# Designing a minibinder for a cyanobacterial transcriptional regulator

The target is a transcriptional regulator from Cyanobacteriota, possibly just one domain of it.

Target sequence: MKEMKMPTSDSYRESLIESLKDAEHAGGFIGAILEEKDPEPALLRNAIRKVIEARIRMNALSESAKEHHEKLDKMLTESGGSEIYCLVELLEALGFKLEITVADPEWSADSESTDFGESELSPEPANL

Starting binder sequence: SKFEIIEILEIYKEDDYLEIEVEYKDDDGIEYGELFIKNGKVYLYNDFFVKILDKKDTKSVLEFLQ

Folding the sequences together gives this model.
Amino acid sequence: MKEMKMPTSDSYRESLIESLKDAEHAGGFIGAILEEKDPEPALLRNAIRKVIEARIRMNALSESAKEHHEKLDKMLTESGGSEIYCLVELLEALGFKLEITVADPEWSADSESTDFGESELSPEPANL
Amino acid sequence: SKFEIIEILEIYKEDDYLEIEVEYKDDDGIEYGELFIKNGKVYLYNDFFVKILDKKDTKSVLEFLQ
């Protein structure tokens, strides 16, 4: 009697991206990849792309996040992100555990409102 | 033994790695996940974990995919 968490009428990739809409899950997903003993930059790049896709689907990807992602994705593609892995390996050798946790988002979705559509039609006073 | 592919659901091929959606079996039963395969290494992951498969399970996956 197994609990079916992810019905597969759609692809599993679709279900995974849907679950990554949860910020805690997304942070854990990336963090687990950074903790992997045998780091692989293409795996990290792939994971980040899925998290970014989840944010896009939520209409919750800020312009700043988009710009940083594009820059990082290119760096991971071109150089493999060796500085990231060097840092992670050093921290683990020193006995630290790298974890990614949700920051305290004090406000939410502040940039998605487009209330500019109001009509500023002031009726003219009738002078006749 | 501990890890067994039940069904390959989808294959995504990139220039230097494979990403494969799978239904697989482990000690907890039948589960869904993704395999990421590059340079003879196989990672299994979902939304909360990733692990590199050990040598035995890696060999089994690579043989299954041939």

Every structure and binding outcome here is a computed prediction, and none has been measured in the laboratory.

## The binder's sheet and adjoining loops

Problem: What happens when the starting binder takes E21A in strand 2 and G33L in strand 3?

Solution: Predicted affinity stays about the same, and the starting design is kept. Binder E21 hydrogen bonds to the backbone of target Y12 and R13, whereas alanine can only rest against that tyrosine. Binder position 33 grazes target Y12 with either residue. New packing between binder D47 and target L16 may help offset the lost bonds.

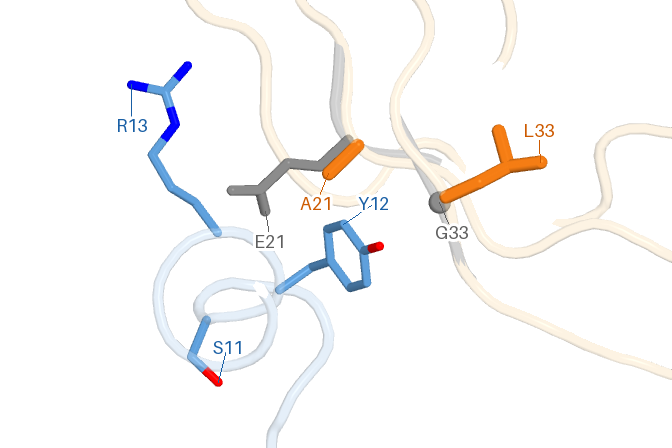
E21A and G33L near target S11, Y12 and R13, with old side chains in gray, new ones in orange and target residues in blue. In every panel, a dashed line is a polar contact in that particular model; the discussion ignores those that don't recur across predictions.

Problem: How does the binder respond to Y32A and F36Y, both in strand 3?

Solution: Predicted affinity decreases sharply, so neither change is kept. Binder Y32 normally lies against target Y12, and binder F36 against target E40, A42 and L43. Removing one ring or adding a hydroxyl to the other could spoil this packing, but the candidate cannot be placed reliably on the target.

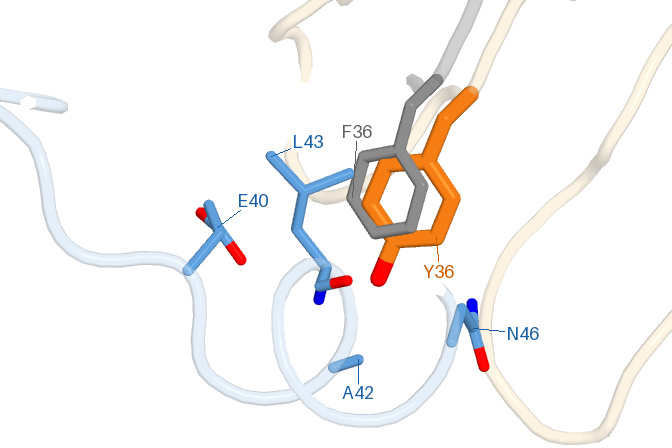
F36Y beside target E40, A42, L43 and N46.

Problem: What does lengthening an acidic loop residue with D47E do?

Solution: Predicted affinity hardly moves, and the starting design stands. Binder E47 still touches target S19 but lacks the hydrogen bond that aspartate makes to it, which suggests that this bond matters little.

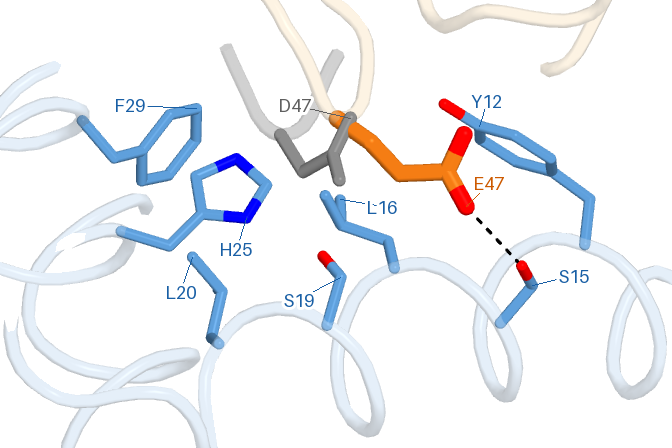
D47E among target residues including L16, S19 and H25.

Problem: Suppose E21D shortens a side chain in strand 2 while E34Q removes a charge from strand 3. What follows?

Solution: Predicted affinity increases greatly, making this the best design so far. Binder D21 keeps the hydrogen bonds to the backbone of target Y12 and R13 and fits against both residues. Binder Q34 trades a salt bridge to target K50 for a hydrogen bond, and now touches target R13 as well as Y12.

Elsewhere, binder Y12 gains a hydrogen bond to target S11, binder D16 a salt bridge to target R45, and binder Y17 packing against target N46. The shorter acid and neutral amide may let the sheet settle better, though their contributions cannot be separated.

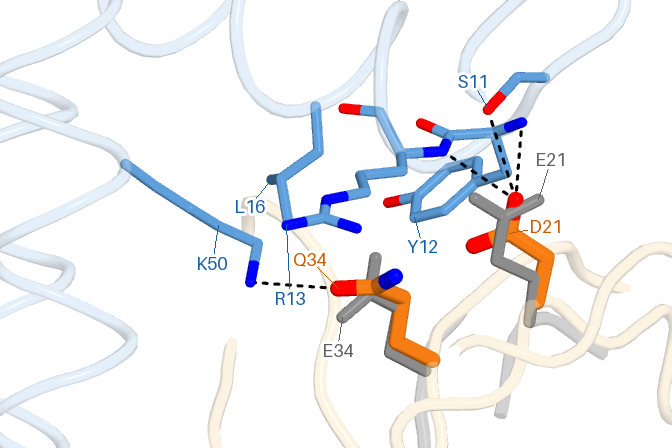
E21D and E34Q with target S11, Y12, R13, L16 and K50.

Problem: With D21 and Q34 carried forward, how does the binder fare with Y17K in a loop and D21M in strand 2?

Solution: There is a large decrease in predicted affinity, and the pair is dropped. No trustworthy bound arrangement emerges, so only chemistry can suggest why. Methionine cannot reproduce aspartate's hydrogen bonds to the target backbone, and lysine replaces a ring lying on target A42 and N46 with a positive charge near target R45.

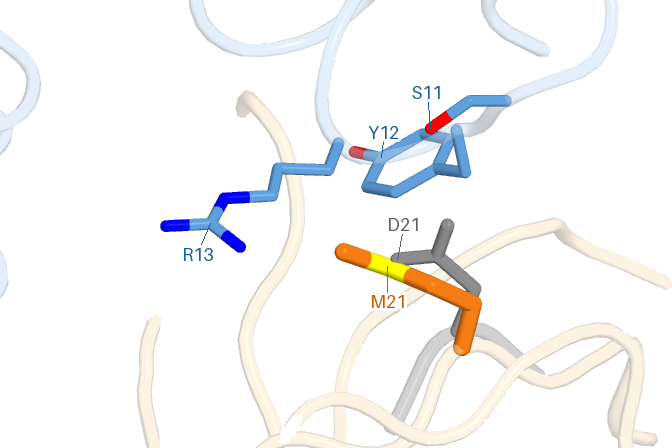
D21M laid onto the earlier design's pose, beside target S11, Y12 and R13.

Problem: What is the effect of N46W in binder strand 4 together with I52H in strand 5?

Solution: Predicted affinity decreases steeply, and neither is retained. Binder H52 hydrogen bonds to target D38 but gives up isoleucine's packing and backbone hydrogen bond with target E36. Binder W46 only brushes target Y12, adding bulk with little contact. Binder Q34 also loses its hold on target R13 and K50, so the disturbance seems to spread despite some new packing elsewhere.

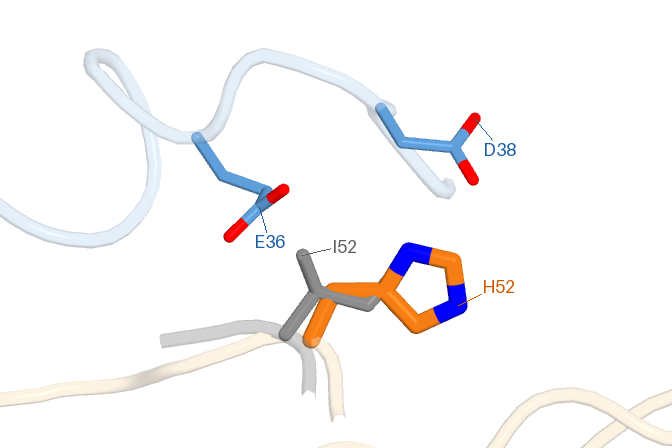
I52H next to target E36 and D38.

## Strands 3 and 4 and their surroundings

Problem: What if the binder gives up a ring in strand 1 through Y12Q and acquires one in strand 3 through Q34W?

Solution: Predicted affinity decreases, and the candidate is set aside. Binder W34 reaches target L16, I17, F29 and K50, while binder Q12 loses the tyrosine's contacts with target S11 and R13. The binder shifts, breaking salt bridges to target R13 and R45 and the bond from binder D21 to the target Y12 backbone. The new hydrophobic packing apparently does not repay these losses.

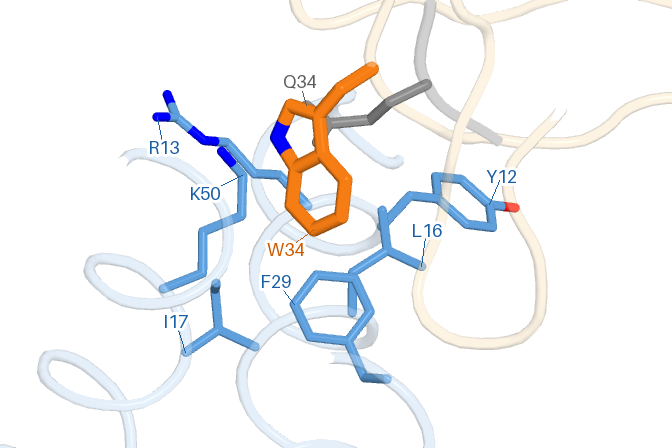
Q34W with target Y12, R13, L16, I17, F29 and K50.

Problem: How about Q34R in the same strand, paired with F48W in a binder loop?

Solution: This candidate also decreases predicted affinity and is not kept. Binder R34 puts a positive charge close to target R13 and K50, so repulsion plausibly replaces glutamine's hydrogen bond. Binder W48 finds target H25, where phenylalanine has no lasting contact, but binder D16 loses its salt bridge to target R45.

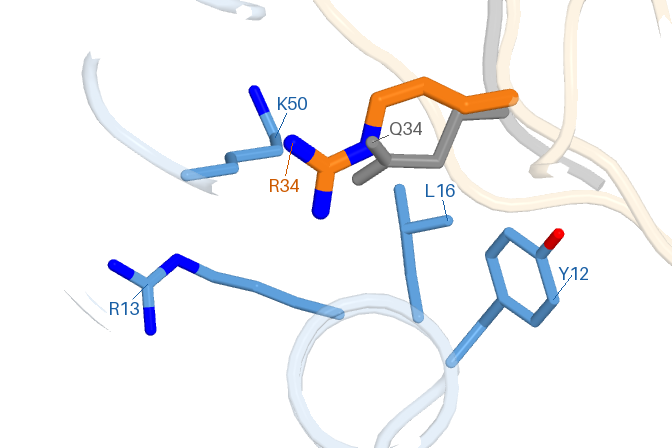
Q34R with target Y12, R13, L16 and K50.

Problem: What comes of replacing two tyrosines in binder strand 4 with Y43W and Y45K?

Solution: Predicted affinity decreases greatly, so the tyrosines stay. Binder Y43 nestles against target E36, E40 and L43 and hydrogen bonds to the backbone of target D38. Binder Y45 covers target L16, F29 and L43 and hydrogen bonds to target N46. Tryptophan lacks the hydroxyl, and lysine probably suits the hydrophobic patch poorly, but the candidate's placement is too uncertain to confirm either explanation.

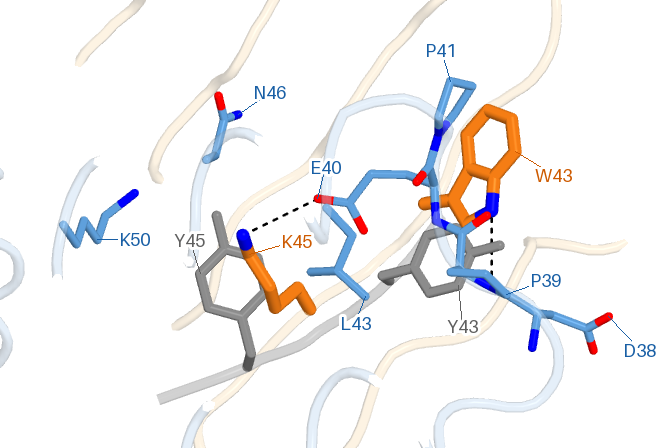
Y43W and Y45K near target residues including D38, E40, L43 and N46.

Problem: What happens when Y32F alone removes a hydroxyl from binder strand 3?

Solution: Predicted affinity is essentially unchanged, and the tyrosine is retained. Either ring lies against target Y12, suggesting that the hydroxyl is dispensable here.

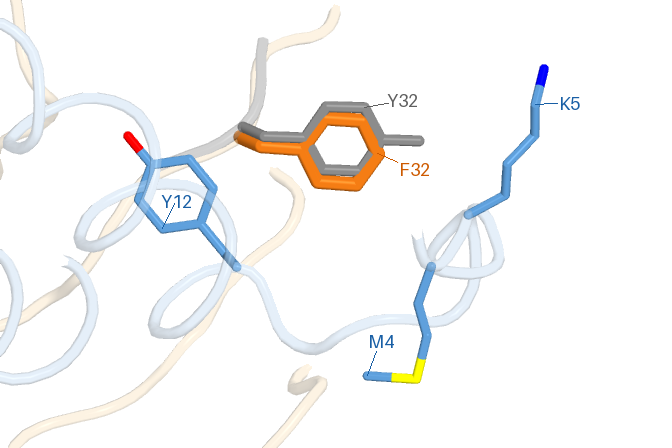
Y32F beside target M4, K5 and Y12.

## The rim of the interface and strand 5

Problem: How does the design fare with E31H, one position earlier in binder strand 3?

Solution: Predicted affinity decreases, so glutamate stays. Neither side chain makes a persistent contact with the target, and the contacts do not explain this result.

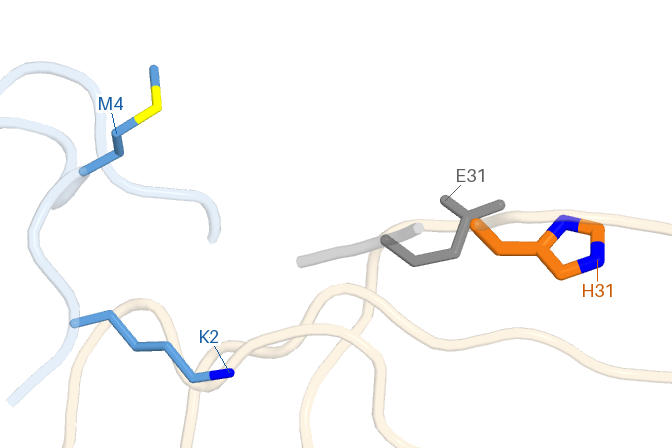
E31H with target K2 and M4.

Problem: What do D26E in a binder loop and the charge reversal K51E in strand 5 do together?

Solution: They leave predicted affinity about level and are not adopted. Binder position 26 has no stable partner on the target, and position 51 only skims target E36 with either charge, consistent with minor roles for both.

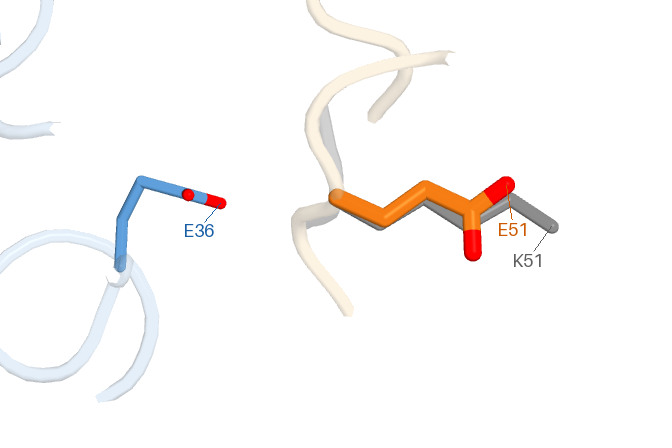
K51E near target E36.

Problem: The binder loop change D47E returns, now with I52K in strand 5. What is the result?

Solution: Predicted affinity increases, and both changes enter the best design so far. Binder K52 preserves the backbone hydrogen bond to target E36 and adds a salt bridge to target D38. Binder K41 gains a salt bridge to target E40, and binder E47 settles against target S19, which aspartate only grazes in the preceding design. Positive charge plausibly suits the target's acidic loop, although I52K is not tested alone.

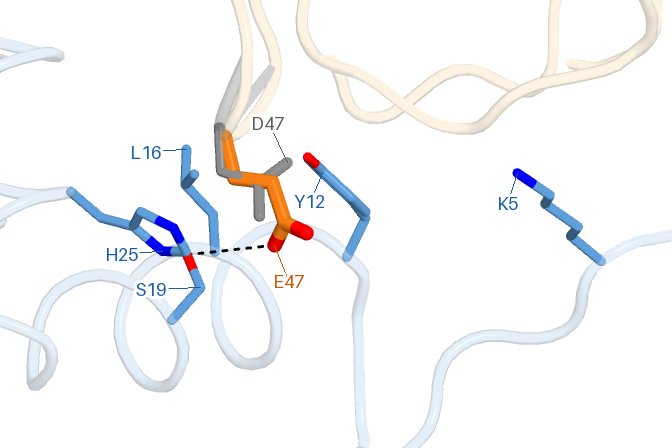
D47E with target K5, Y12, L16, S19 and H25.

## The binder's loops and the strands beside them

Problem: Building on that design, what follows from the loop change Y17T with Q34M in strand 3?

Solution: Predicted affinity holds roughly steady, and neither is carried forward. Binder T17 keeps the hydrogen bond to target N46 but loses the ring's packing. Binder M34 stays against target Y12 and R13 without bonding to target K50. Salt bridges to target R13 disappear while binder E14 gains one to target R49, so gains and losses may balance.

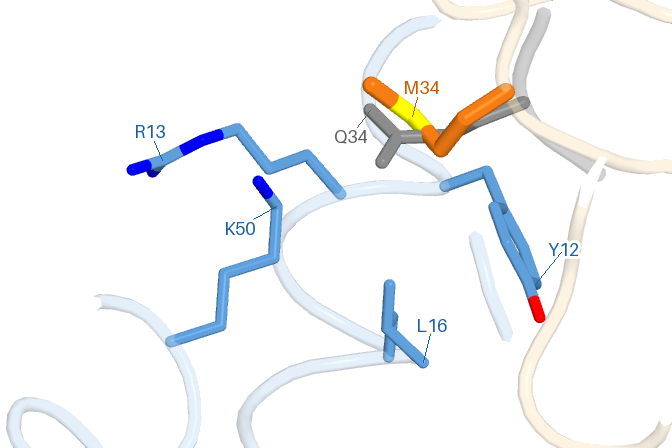
Q34M with target Y12, R13, L16 and K50.

Problem: And if the only change in that binder loop is Y17F?

Solution: Predicted affinity increases, and F17 joins the best design so far. The ring still rests on target N46, although the hydrogen bond to it and the packing on target A42 are gone. Lost contacts do not explain a gain; perhaps the hydroxyl costs more to strip of water than its bond returns.

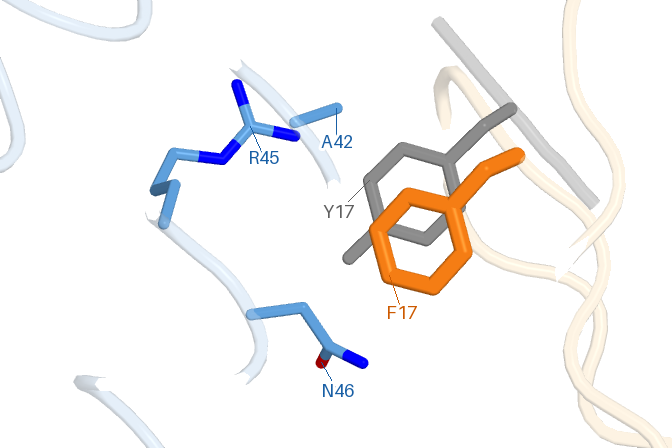
Y17F beside target A42, R45 and N46.

Problem: With F17 in place, how does the binder take G33L in strand 3 and K52R in strand 5?

Solution: Predicted affinity decreases, and both are discarded. Binder R52 keeps the backbone bond to target E36 and the salt bridge to target D38, but no longer packs against the latter. Binder K41 loses its salt bridge to target E40, and binder L33 scarcely meets target Y12. Arginine may fit the acidic loop less well than lysine, though leucine could also contribute.

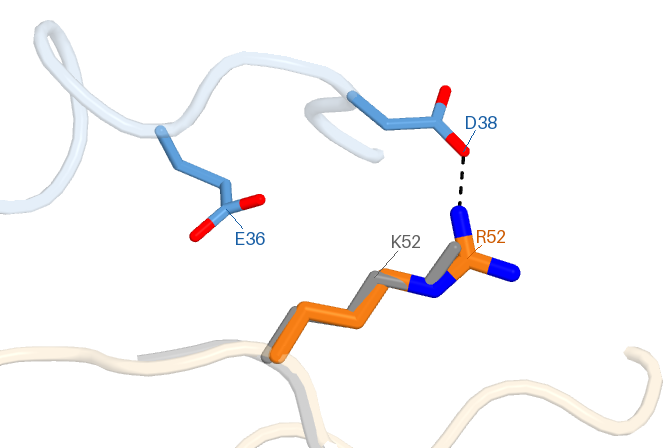
K52R next to target E36 and D38.

Problem: What happens with E7Q in binder strand 1 and F48Y in a loop?

Solution: Predicted affinity shows no clear change, so the pair is not kept. Neither position engages the target consistently, before or after. Binder Y32 picks up contacts with target M4 and M6, to no evident benefit.

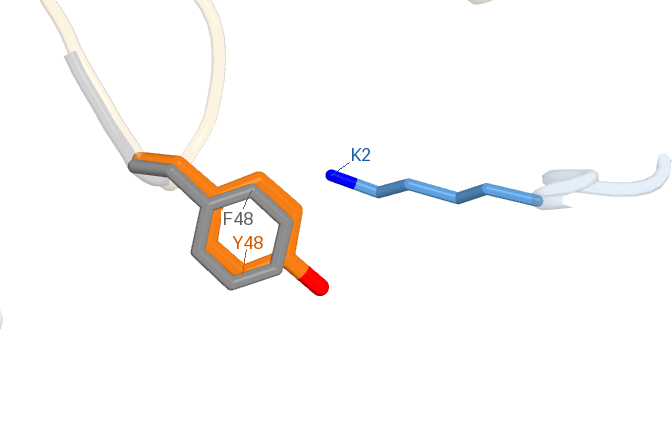
F48Y with target K2.

## The whole interface

The best design overall carries Y17F, E21D, E34Q, D47E and I52K. Its predicted affinity is far higher than the starting design's, and its interface is modelled with confidence.

Final binder sequence: SKFEIIEILEIYKEDDFLEIDVEYKDDDGIEYGQLFIKNGKVYLYNEFFVKKLDKKDTKSVLEFLQ

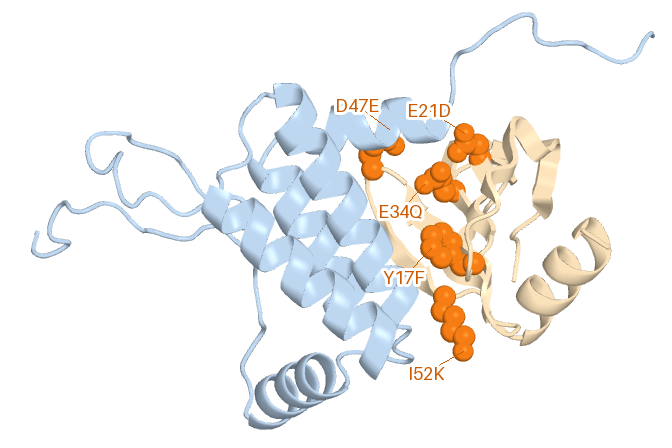
The whole final complex, with the target in pale blue, the binder in pale orange and side chains that differ from the start as orange spheres.

What does this target want from a binder? The predictions favor an aromatic, hydrophobic sheet face. Binder F36, Y43, Y45 and V50 together cover target L16, F29, A32, I33, A42 and L43, with the tyrosines also supplying hydrogen bonds. Either tyrosine or phenylalanine serves at binder position 32, while phenylalanine is preferred at 17.

Around that face, they favor matched polar groups. Binder E14, D16 and E19 meet the positive charges of target R13, R45 and K50. The short binder D21 bonds to the target backbone, accompanied by a neutral, moderately sized residue such as glutamine at 34. Binder E47 hydrogen bonds with target Y12 and H25 through backbone contacts. Binder K38, K41 and K52 complement target D38 and E40, with position 52 also holding a backbone hydrogen bond to target E36.

The predictions disfavor candidates that put positive charge or a bulky ring at binder position 34, swap out the strand 4 tyrosines, or place histidine or arginine at 52. They also disfavor Y32A with F36Y, and Y17K with D21M. All these warnings come from paired changes, so individual blame is uncertain, while E31H shows that even a residue with no lasting target contact can matter to predicted affinity.